# Shaping a minibinder against a Shimia STAS domain

The starting design is a helical minibinder of 77 residues that lays its first two helices, and the loop between them, against a STAS domain-containing protein from Shimia.

Target sequence: MNTENTSPQPDCIALPQQLDFAHCSELRLAIEASRGQPLALDAHHVEFLGGAGAELLLATRAEWDARGLAFELKQPSDEFLKGMERLGLPHDCLVERGNA

Starting design: PSLSELVRKIFKFMPGMEESEEYVKFMRRLLKARLKGDEKRILELLLEVAEEIEPEYEGDEEFQELMREIEEKLKSV

Predicted starting complex, target first:
């Protein structure tokens, strides 16, 4: 069963272990460098999701959605998901369930 | 400045607070407004927190400029 719709994967940006205000500037710069292209973020290393990090990710998703570009957050760690719950965020606002 | 830039700037004045219960309560409100695309509400929340922390930054010109930027953008929404 070959249902590949697209083979090219966007460059995947690894999210830092600490997604708080102090550690988001490199991520912001990497996101800025990817503007105009599909974006994939790898969340498996995340040990803390703070409000500043969550706001950055949501703002980024909204921008990509508005431009019709793919936004994907992959491999969320347990701590990432716990942080979303702590911040009152439903998981599906950032974590895609794949192609449904 | 963009809305995201204003949000980023205010966090500069809230160091070490990201695990505090008060910060989490503020962030829940802010992120809920973000999910709804409610820019006016986001700006209102930024102004609320800026006014609450202002006594600690009365002599900080960068902070005072940030407050003015938030107020100006709120007028334009």
């Amino acid at each position: 069963m070959n249902t590949e719709n697209t083979s090219p994967q966007p460059d995947c940006i690894a999210l830092p272990q600490q997604l708080d205000f102090a550690h988001c500037s490199e991520l912001r710069l990497a996101i800025e460098a990817s503007r105009g292209q599909p974006l994939a973020l790898d969340a498996h290393h995340v040990e803390f999701l703070g409000g500043a990090g969550a706001e950055l990710l949501l703002a980024t998703r909204a921008e990509w959605d508005a431009r019709g570009l793919a936004f994907e957050l992959k491999q969320p760690s347990d701590e990432f998901l716990k942080g979303m719950e702590r911040l009152g965020l439903p998981h599906d606002c950032l974590v895609e369930r794949g192609n449904a | 400045p963009s809305l995201s830039e204003l949000v980023r700037k205010i966090f500069k004045f809230m160091p070490g607070m990201e695990e505090s219960e008060e910060y989490v309560k503020f962030m829940r409100r802010l992120l809920k407004a973000r999910l709804k695309g409610d820019e006016k509400r986001i700006l209102e929340l930024l102004l609320e927190v800026a006014e609450e922390i202002e006594p600690e930054y009365e002599g900080d010109e960068e902070f005072q400029e940030l407050m003015r930027e938030i107020e100006e953008k709120l007028k334009s929404v």

Binder helix 1 faces the target's Phe21, Arg28, Ala52 and Glu55, while the loop reaches the target's Asp20 and Phe48. Helix 2 crosses the target's Gly51 and continues onto a nonpolar patch formed by Leu58, Leu87, Leu89 and Cys93.

All structures and binding effects here are computed rather than measured. Each round mutates the parent sequence, the best design so far, and is compared with it.

## Round 1: M27H

Problem: Does M27H damage binding to the target?

Solution: It does; predicted binding suffers. In binder helix 2, histidine meets the target's Gly51 as methionine did, but binder Tyr23 loses its hydrogen bond to the backbone of target Ala52. A rigid, polar ring may fit this spot less well than a flexible, nonpolar chain.

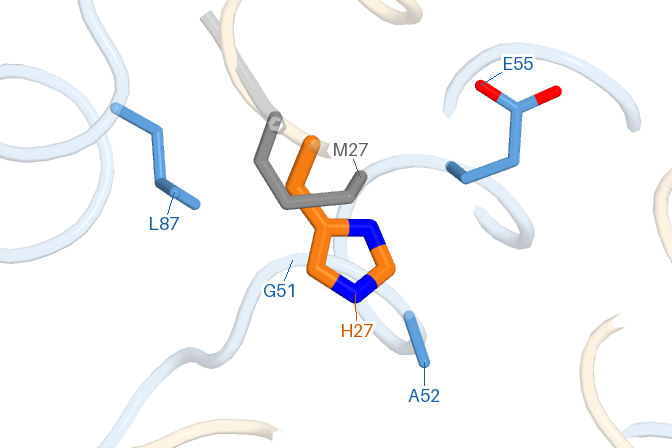
M27H, with the old side chain in gray, the new one in orange, and target Gly51, Ala52, Glu55 and Leu87 in blue. Only one of the repeated predictions is pictured each time, with dashes for its possible hydrogen bonds; some don't hold up in repeat predictions, and the text doesn't count them.

## Round 2: R8E

Problem: Does R8E strengthen or weaken the complex?

Solution: It is predicted to do neither, so the parent sequence stays. In binder helix 1, Arg8 lies against the target's Arg28, another positive charge. Glutamate trades that contact for a salt bridge, suggesting that charge pairing alone is worth little here.

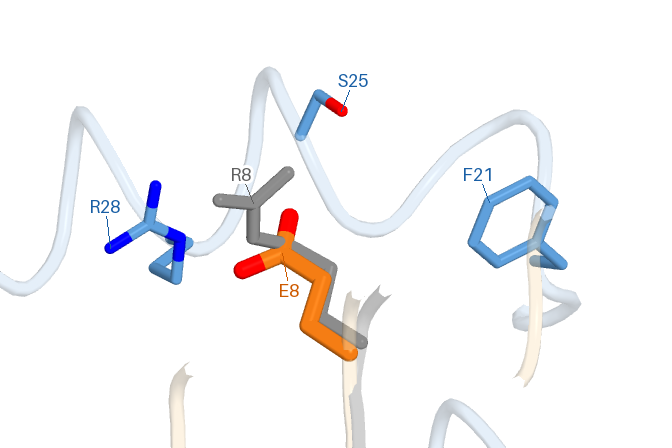
R8E beside target Phe21, Ser25 and Arg28.

## Round 3: R8W

Problem: If R8W were made, would binding suffer?

Solution: No, modelled binding would actually improve, and R8W joins the parent sequence. Where arginine meets only the target's Arg28, tryptophan also reaches its Phe21, Cys24 and Ala52. The broad ring probably helps by covering nonpolar surface, since relieving the charge repulsion with glutamate brings no gain.

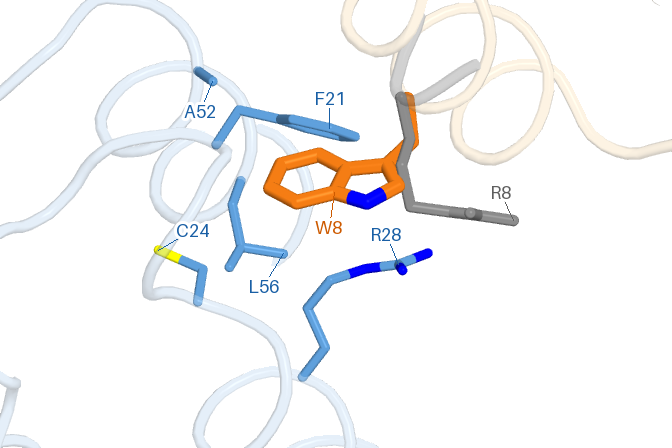
R8W among target Phe21, Cys24, Arg28, Ala52 and Leu56.

## Round 4: W8R+M27I+K75R

Problem: Is W8R+M27I+K75R harmful to binding?

Solution: It is; computed binding declines. Binder Arg8 gives up the target's Phe21, Cys24 and Ala52 and again faces a like charge. Binder Ile27 still touches target Gly51, and position 75, in helix 4, has no lasting target contact either way. Losing tryptophan is a plausible cause, though the other mutations may contribute.

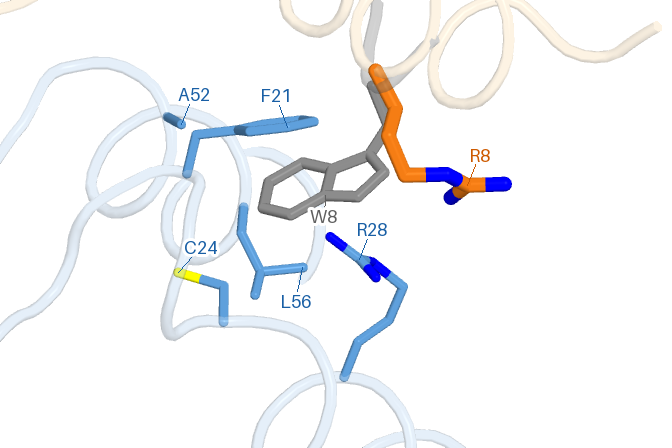
W8R with target Phe21, Cys24, Arg28, Ala52 and Leu56.

## Round 5: F11L

Problem: Does F11L tighten or loosen the complex?

Solution: Neither, in the prediction, and the binder keeps Phe11. Leucine at this helix 1 position holds the target's Phe21 and Ala52 but misses Glu55. The backbone of target Ala52 gains a hydrogen bond from binder Glu18 and loses that from binder Tyr23. An aromatic ring appears dispensable here.

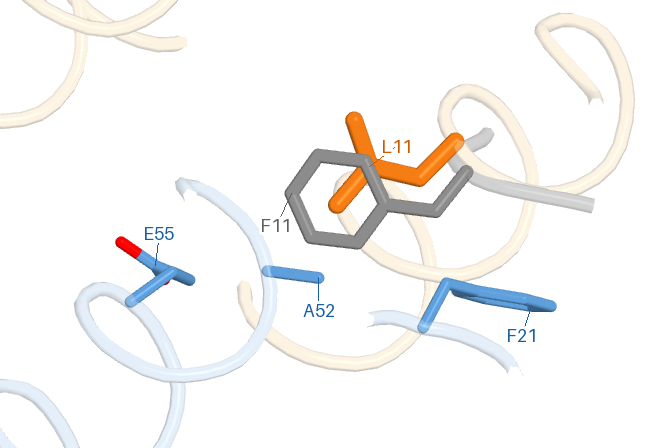
F11L facing target Phe21, Ala52 and Glu55.

## Round 6: L74V

Problem: Would binding suffer with L74V?

Solution: Yes, it is expected to suffer. Neither side chain, in binder helix 4, keeps hold of the target, and binder Glu18 even gains contact with target Phe48. The contacts do not explain the decline.

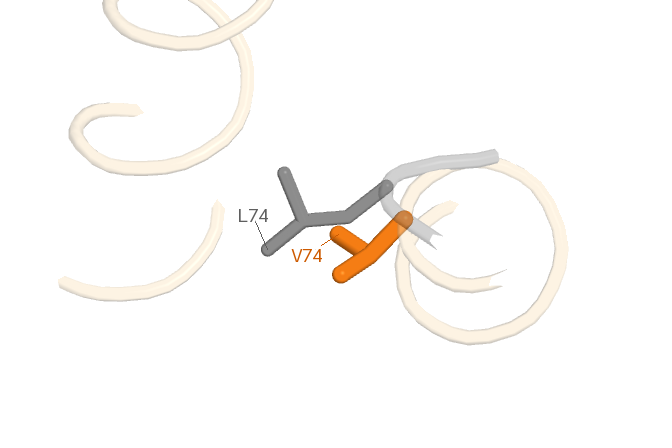
L74V, with no target residue near enough to draw.

## Round 7: E18S

Problem: Does E18S impair binding?

Solution: It doesn't; predicted binding improves, and E18S is carried forward. In the binder's loop, Glu18 hydrogen-bonds to the backbone of target Phe21 but presses against the negatively charged target Asp20. Serine makes no persistent contact, so relief from repulsion may outweigh the lost bond in this setting.

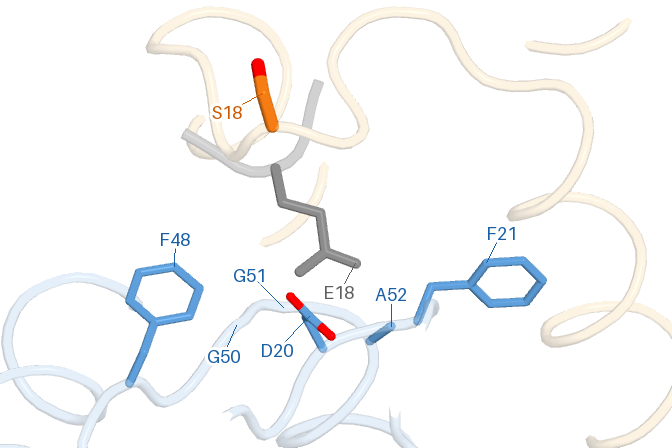
E18S near target Asp20, Phe21, Phe48 and Gly50 to Ala52.

## Round 8: M27A

Problem: Does M27A make the complex stronger or weaker?

Solution: Much weaker, as modelled. Binder Met27 rests on the target's Gly51, whereas alanine only grazes that residue and target Leu87. Binder Phe11 gains contact with the glycine, evidently without compensating. Because glycine has no side chain, the binder probably has to supply the bulk that fills this space.

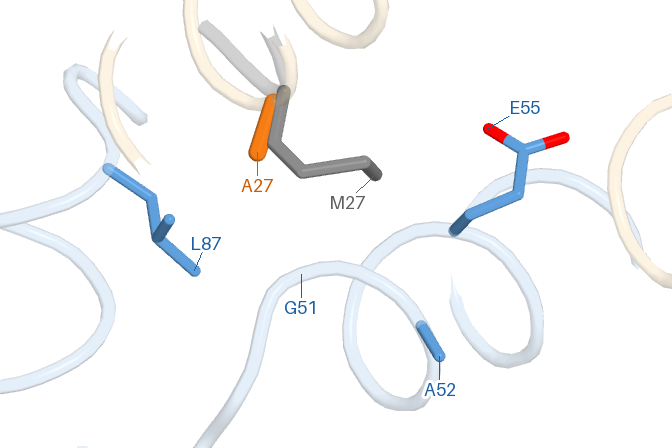
M27A opposite target Gly51, Ala52, Glu55 and Leu87.

## Round 9: Y23I

Problem: If Y23I were introduced, would binding decline?

Solution: Yes, computed binding would decline. Tyr23, in binder helix 2, only brushes the target's Gly51 and Ala52 in the parent sequence, and isoleucine loses even that. Such light contact explains little, though the ring might also support neighbouring binder residues.

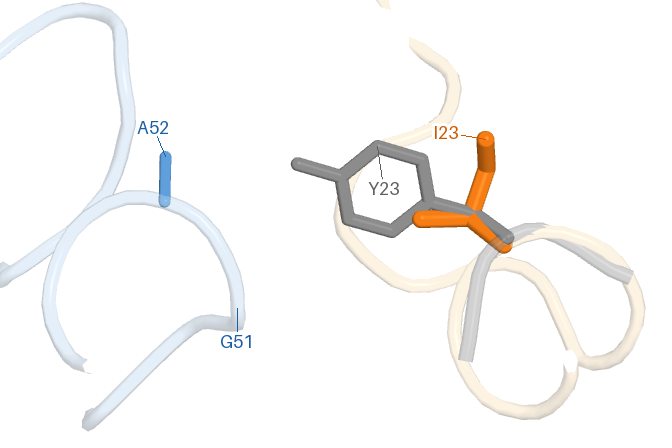
Y23I near target Gly51 and Ala52.

## Round 10: E19I

Problem: Does E19I damage binding?

Solution: It does; modelled binding falls. Glu19, in the binder's loop, lies against the target's Phe48, and isoleucine fails to maintain that contact. Reach may matter more here than nonpolar character.

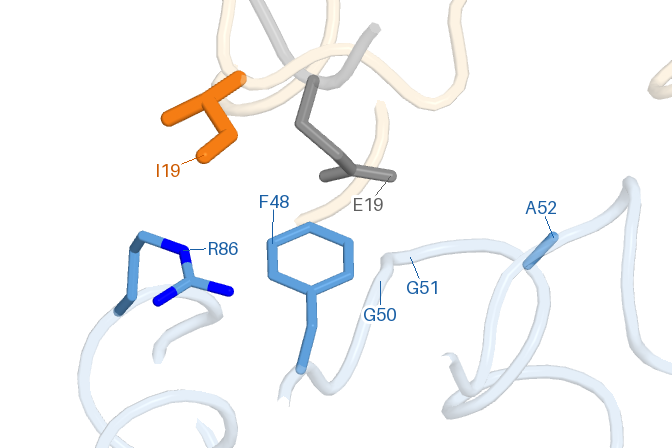
E19I with target Phe48, Gly50 to Ala52, and Arg86.

## Round 11: P15S

Problem: Does P15S strengthen or weaken the complex?

Solution: It is expected to do neither and is not adopted. Neither proline nor serine at this binder loop position engages the target consistently, and the loop seems not to need proline's rigidity.

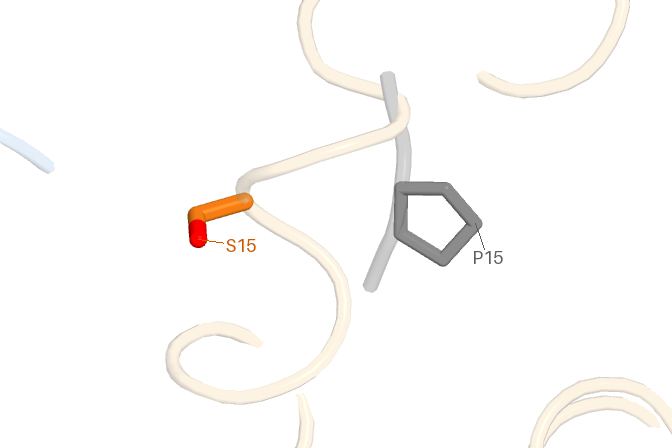
P15S, with the old binder laid onto the new pose and no target residue close enough to draw.

## Round 12: L35V

Problem: If L35V were made, would binding suffer?

Solution: No, predicted binding would hold steady, and the parent sequence is unchanged. In binder helix 2, valine retains the target's Leu58 and Cys93 but not Leu89, while binder Lys12 loses touch with target Phe21. A somewhat smaller nonpolar side chain seems sufficient for this patch.

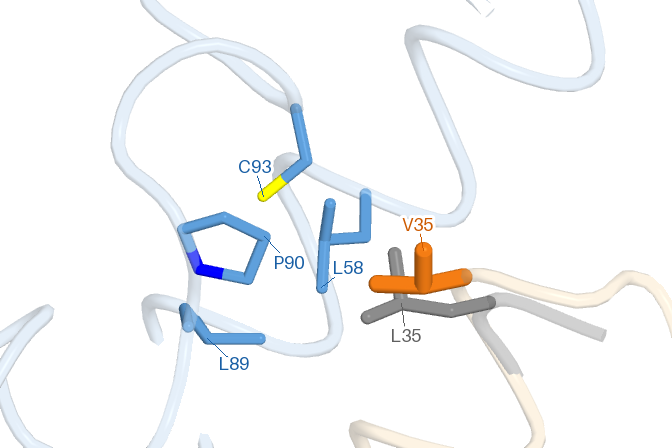
L35V against target Leu58, Leu89, Pro90 and Cys93.

## Round 13: I10F+S18E+M67K

Problem: Does I10F+S18E+M67K harm binding?

Solution: It doesn't; computed binding improves, and all three mutations are carried forward. Binder positions 10 (helix 1) and 67 (helix 4) have no sustained target contact before or after. Unlike serine, the restored Glu18 touches the target's Asp20, Phe48, Gly50 and Ala52 and hydrogen-bonds to the backbone of its Phe21, Gly51 and Ala52. Binder Val24 gains target Arg86, while binder Leu31 loses target Leu58.

Glutamate has richer backbone bonding than it did before round 7, which may now outweigh the repulsion from Asp20. The other mutations might help position the loop, but none of the three can be credited alone.

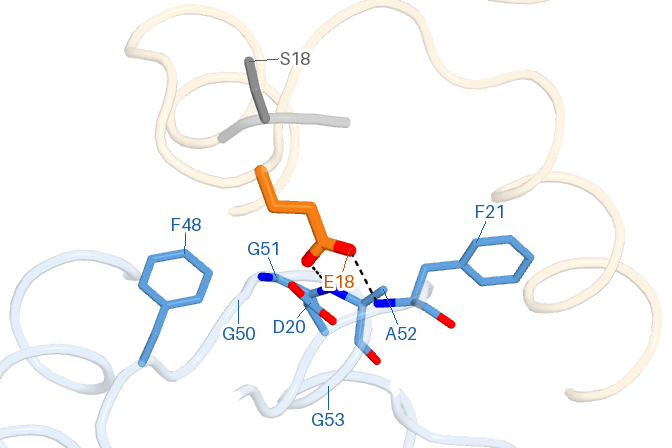
S18E among target Asp20, Phe21, Phe48 and Gly50 to Gly53.

## Round 14: M27T

Problem: Does M27T tighten or loosen the complex?

Solution: It is predicted to loosen it. Threonine still meets target Gly51, and binder Met17 gains target Ala52, but binder Glu19 and Val24 lose target Phe48 and Arg86, respectively. A short, branched side chain may seat helix 2 less well than methionine does.

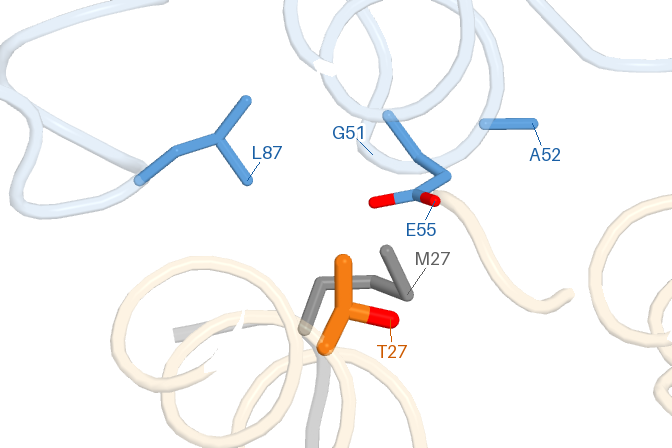
M27T opposite target Gly51, Ala52, Glu55 and Leu87.

## Round 15: F11I

Problem: Would binding suffer with F11I?

Solution: Yes, modelled binding would suffer greatly. Isoleucine keeps the target's Phe21 and Ala52 and loses Glu55, just as the tolerated leucine does. This time, however, binder Trp8 loses target Leu56, and binder Glu18 draws away from target Gly50 and the charge of Asp20, although binder Leu31 regains target Leu58. Isoleucine's branching next to the backbone may disturb its neighbours, but the parent sequence also differs from that of round 5.

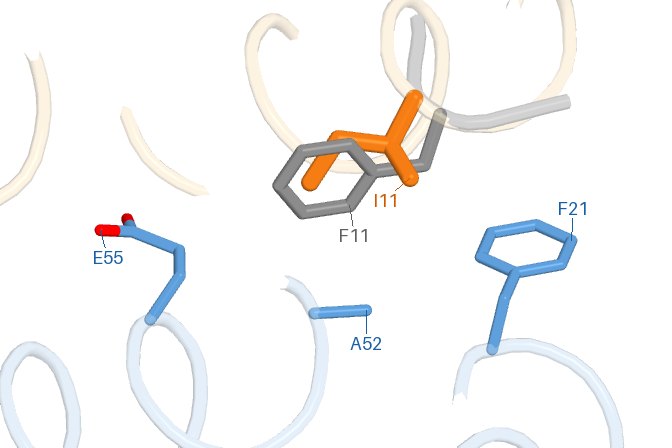
F11I facing target Phe21, Ala52 and Glu55.

## Round 16: E19R+R28K+L31Y

Problem: Does E19R+R28K+L31Y damage binding?

Solution: It does; predicted binding drops sharply. Binder Arg19 keeps target Phe48 and adds a salt bridge to target Asp20 and a hydrogen bond to target Gln18. In helix 2, binder Lys28 stays on target Leu87 but lacks arginine's hydrogen bond to the backbone of target Arg86. Binder Tyr31 remains on the nonpolar patch and adds hydrogen bonds to target Gly51 and Glu55. Among other shifts, binder Glu18 loses its bond to the Gly51 backbone.

New polar contacts may fail to repay the cost of shedding water and displacing existing bonds, but no single mutation can be blamed.

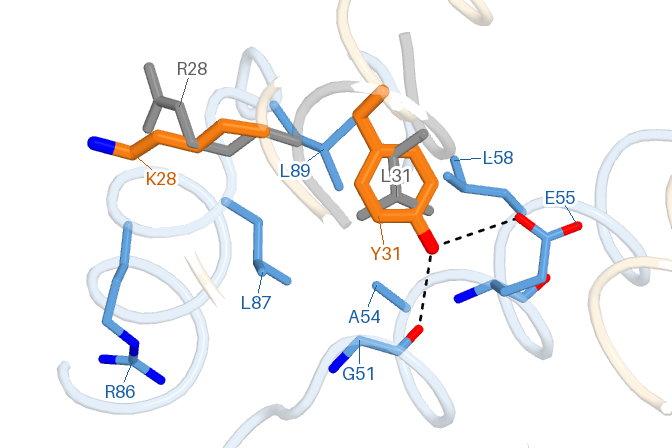
L31Y and R28K with target Gly51, Ala54, Glu55, Leu58, Arg86, Leu87 and Leu89.

## Round 17: L35A

Problem: Does L35A strengthen or weaken the complex?

Solution: It weakens the computed complex. Binder Leu35 spans the target's Leu58, Leu89 and Cys93, whereas alanine merely skims Cys93. Binder Leu31 and Arg34 add contact with target Leu58 and Glu55, respectively, and binder Val24 loses target Arg86. Unlike valine, alanine is probably too small to cover the patch.

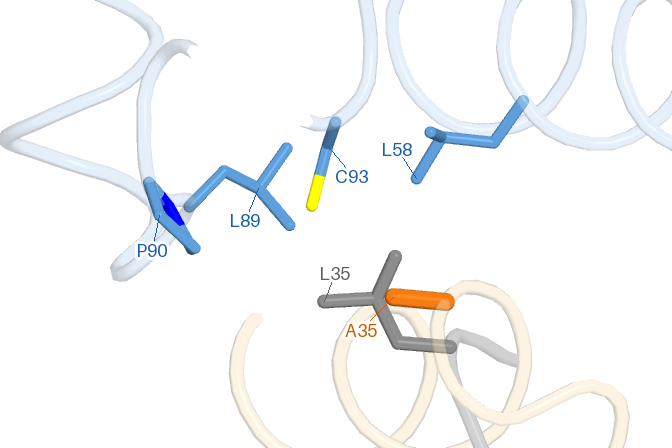
L35A beside target Leu58, Leu89, Pro90 and Cys93.

## What the target wants

The best design comes from round 13. It differs from the start by R8W+I10F+M67K, its predicted binding is far better, and its interface is modelled with confidence.

Final design: PSLSELVWKFFKFMPGMEESEEYVKFMRRLLKARLKGDEKRILELLLEVAEEIEPEYEGDEEFQELKREIEEKLKSV

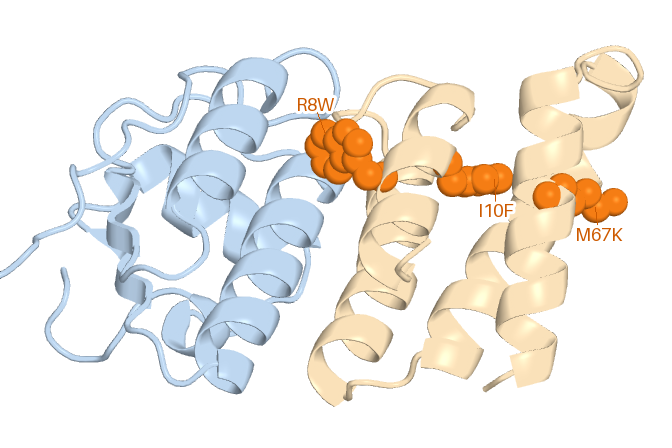
The final complex, with the target in pale blue, the binder in pale orange and side chains that differ from the start as orange spheres.

On binder helix 1, the predictions favor nonpolar bulk around the target's Phe21 and Ala52. Tryptophan at position 8 brings a gain that a salt bridge does not, and position 11 suits phenylalanine or, in the setting tested, leucine.

On helix 2, they favor long, flexible Met27 over target Gly51, tyrosine at position 23, and leucine or valine at position 35. Binder Arg28, Leu31 and Arg34 supply a backbone hydrogen bond, nonpolar contact and a salt bridge to target Glu55, respectively, though none is tested alone.

In the loop, they favor Glu19 against target Phe48. Binder Glu18 seems worth its closeness to target Asp20 only when well bonded to the target backbone, as it is in the design carrying Phe10 and Lys67.

The predictions argue against histidine, threonine and especially alanine at binder position 27, isoleucine at 11, 19 or 23, alanine at 35, and the combination E19R+R28K+L31Y. They also favor keeping binder Leu74 over valine, even though it lies away from the interface.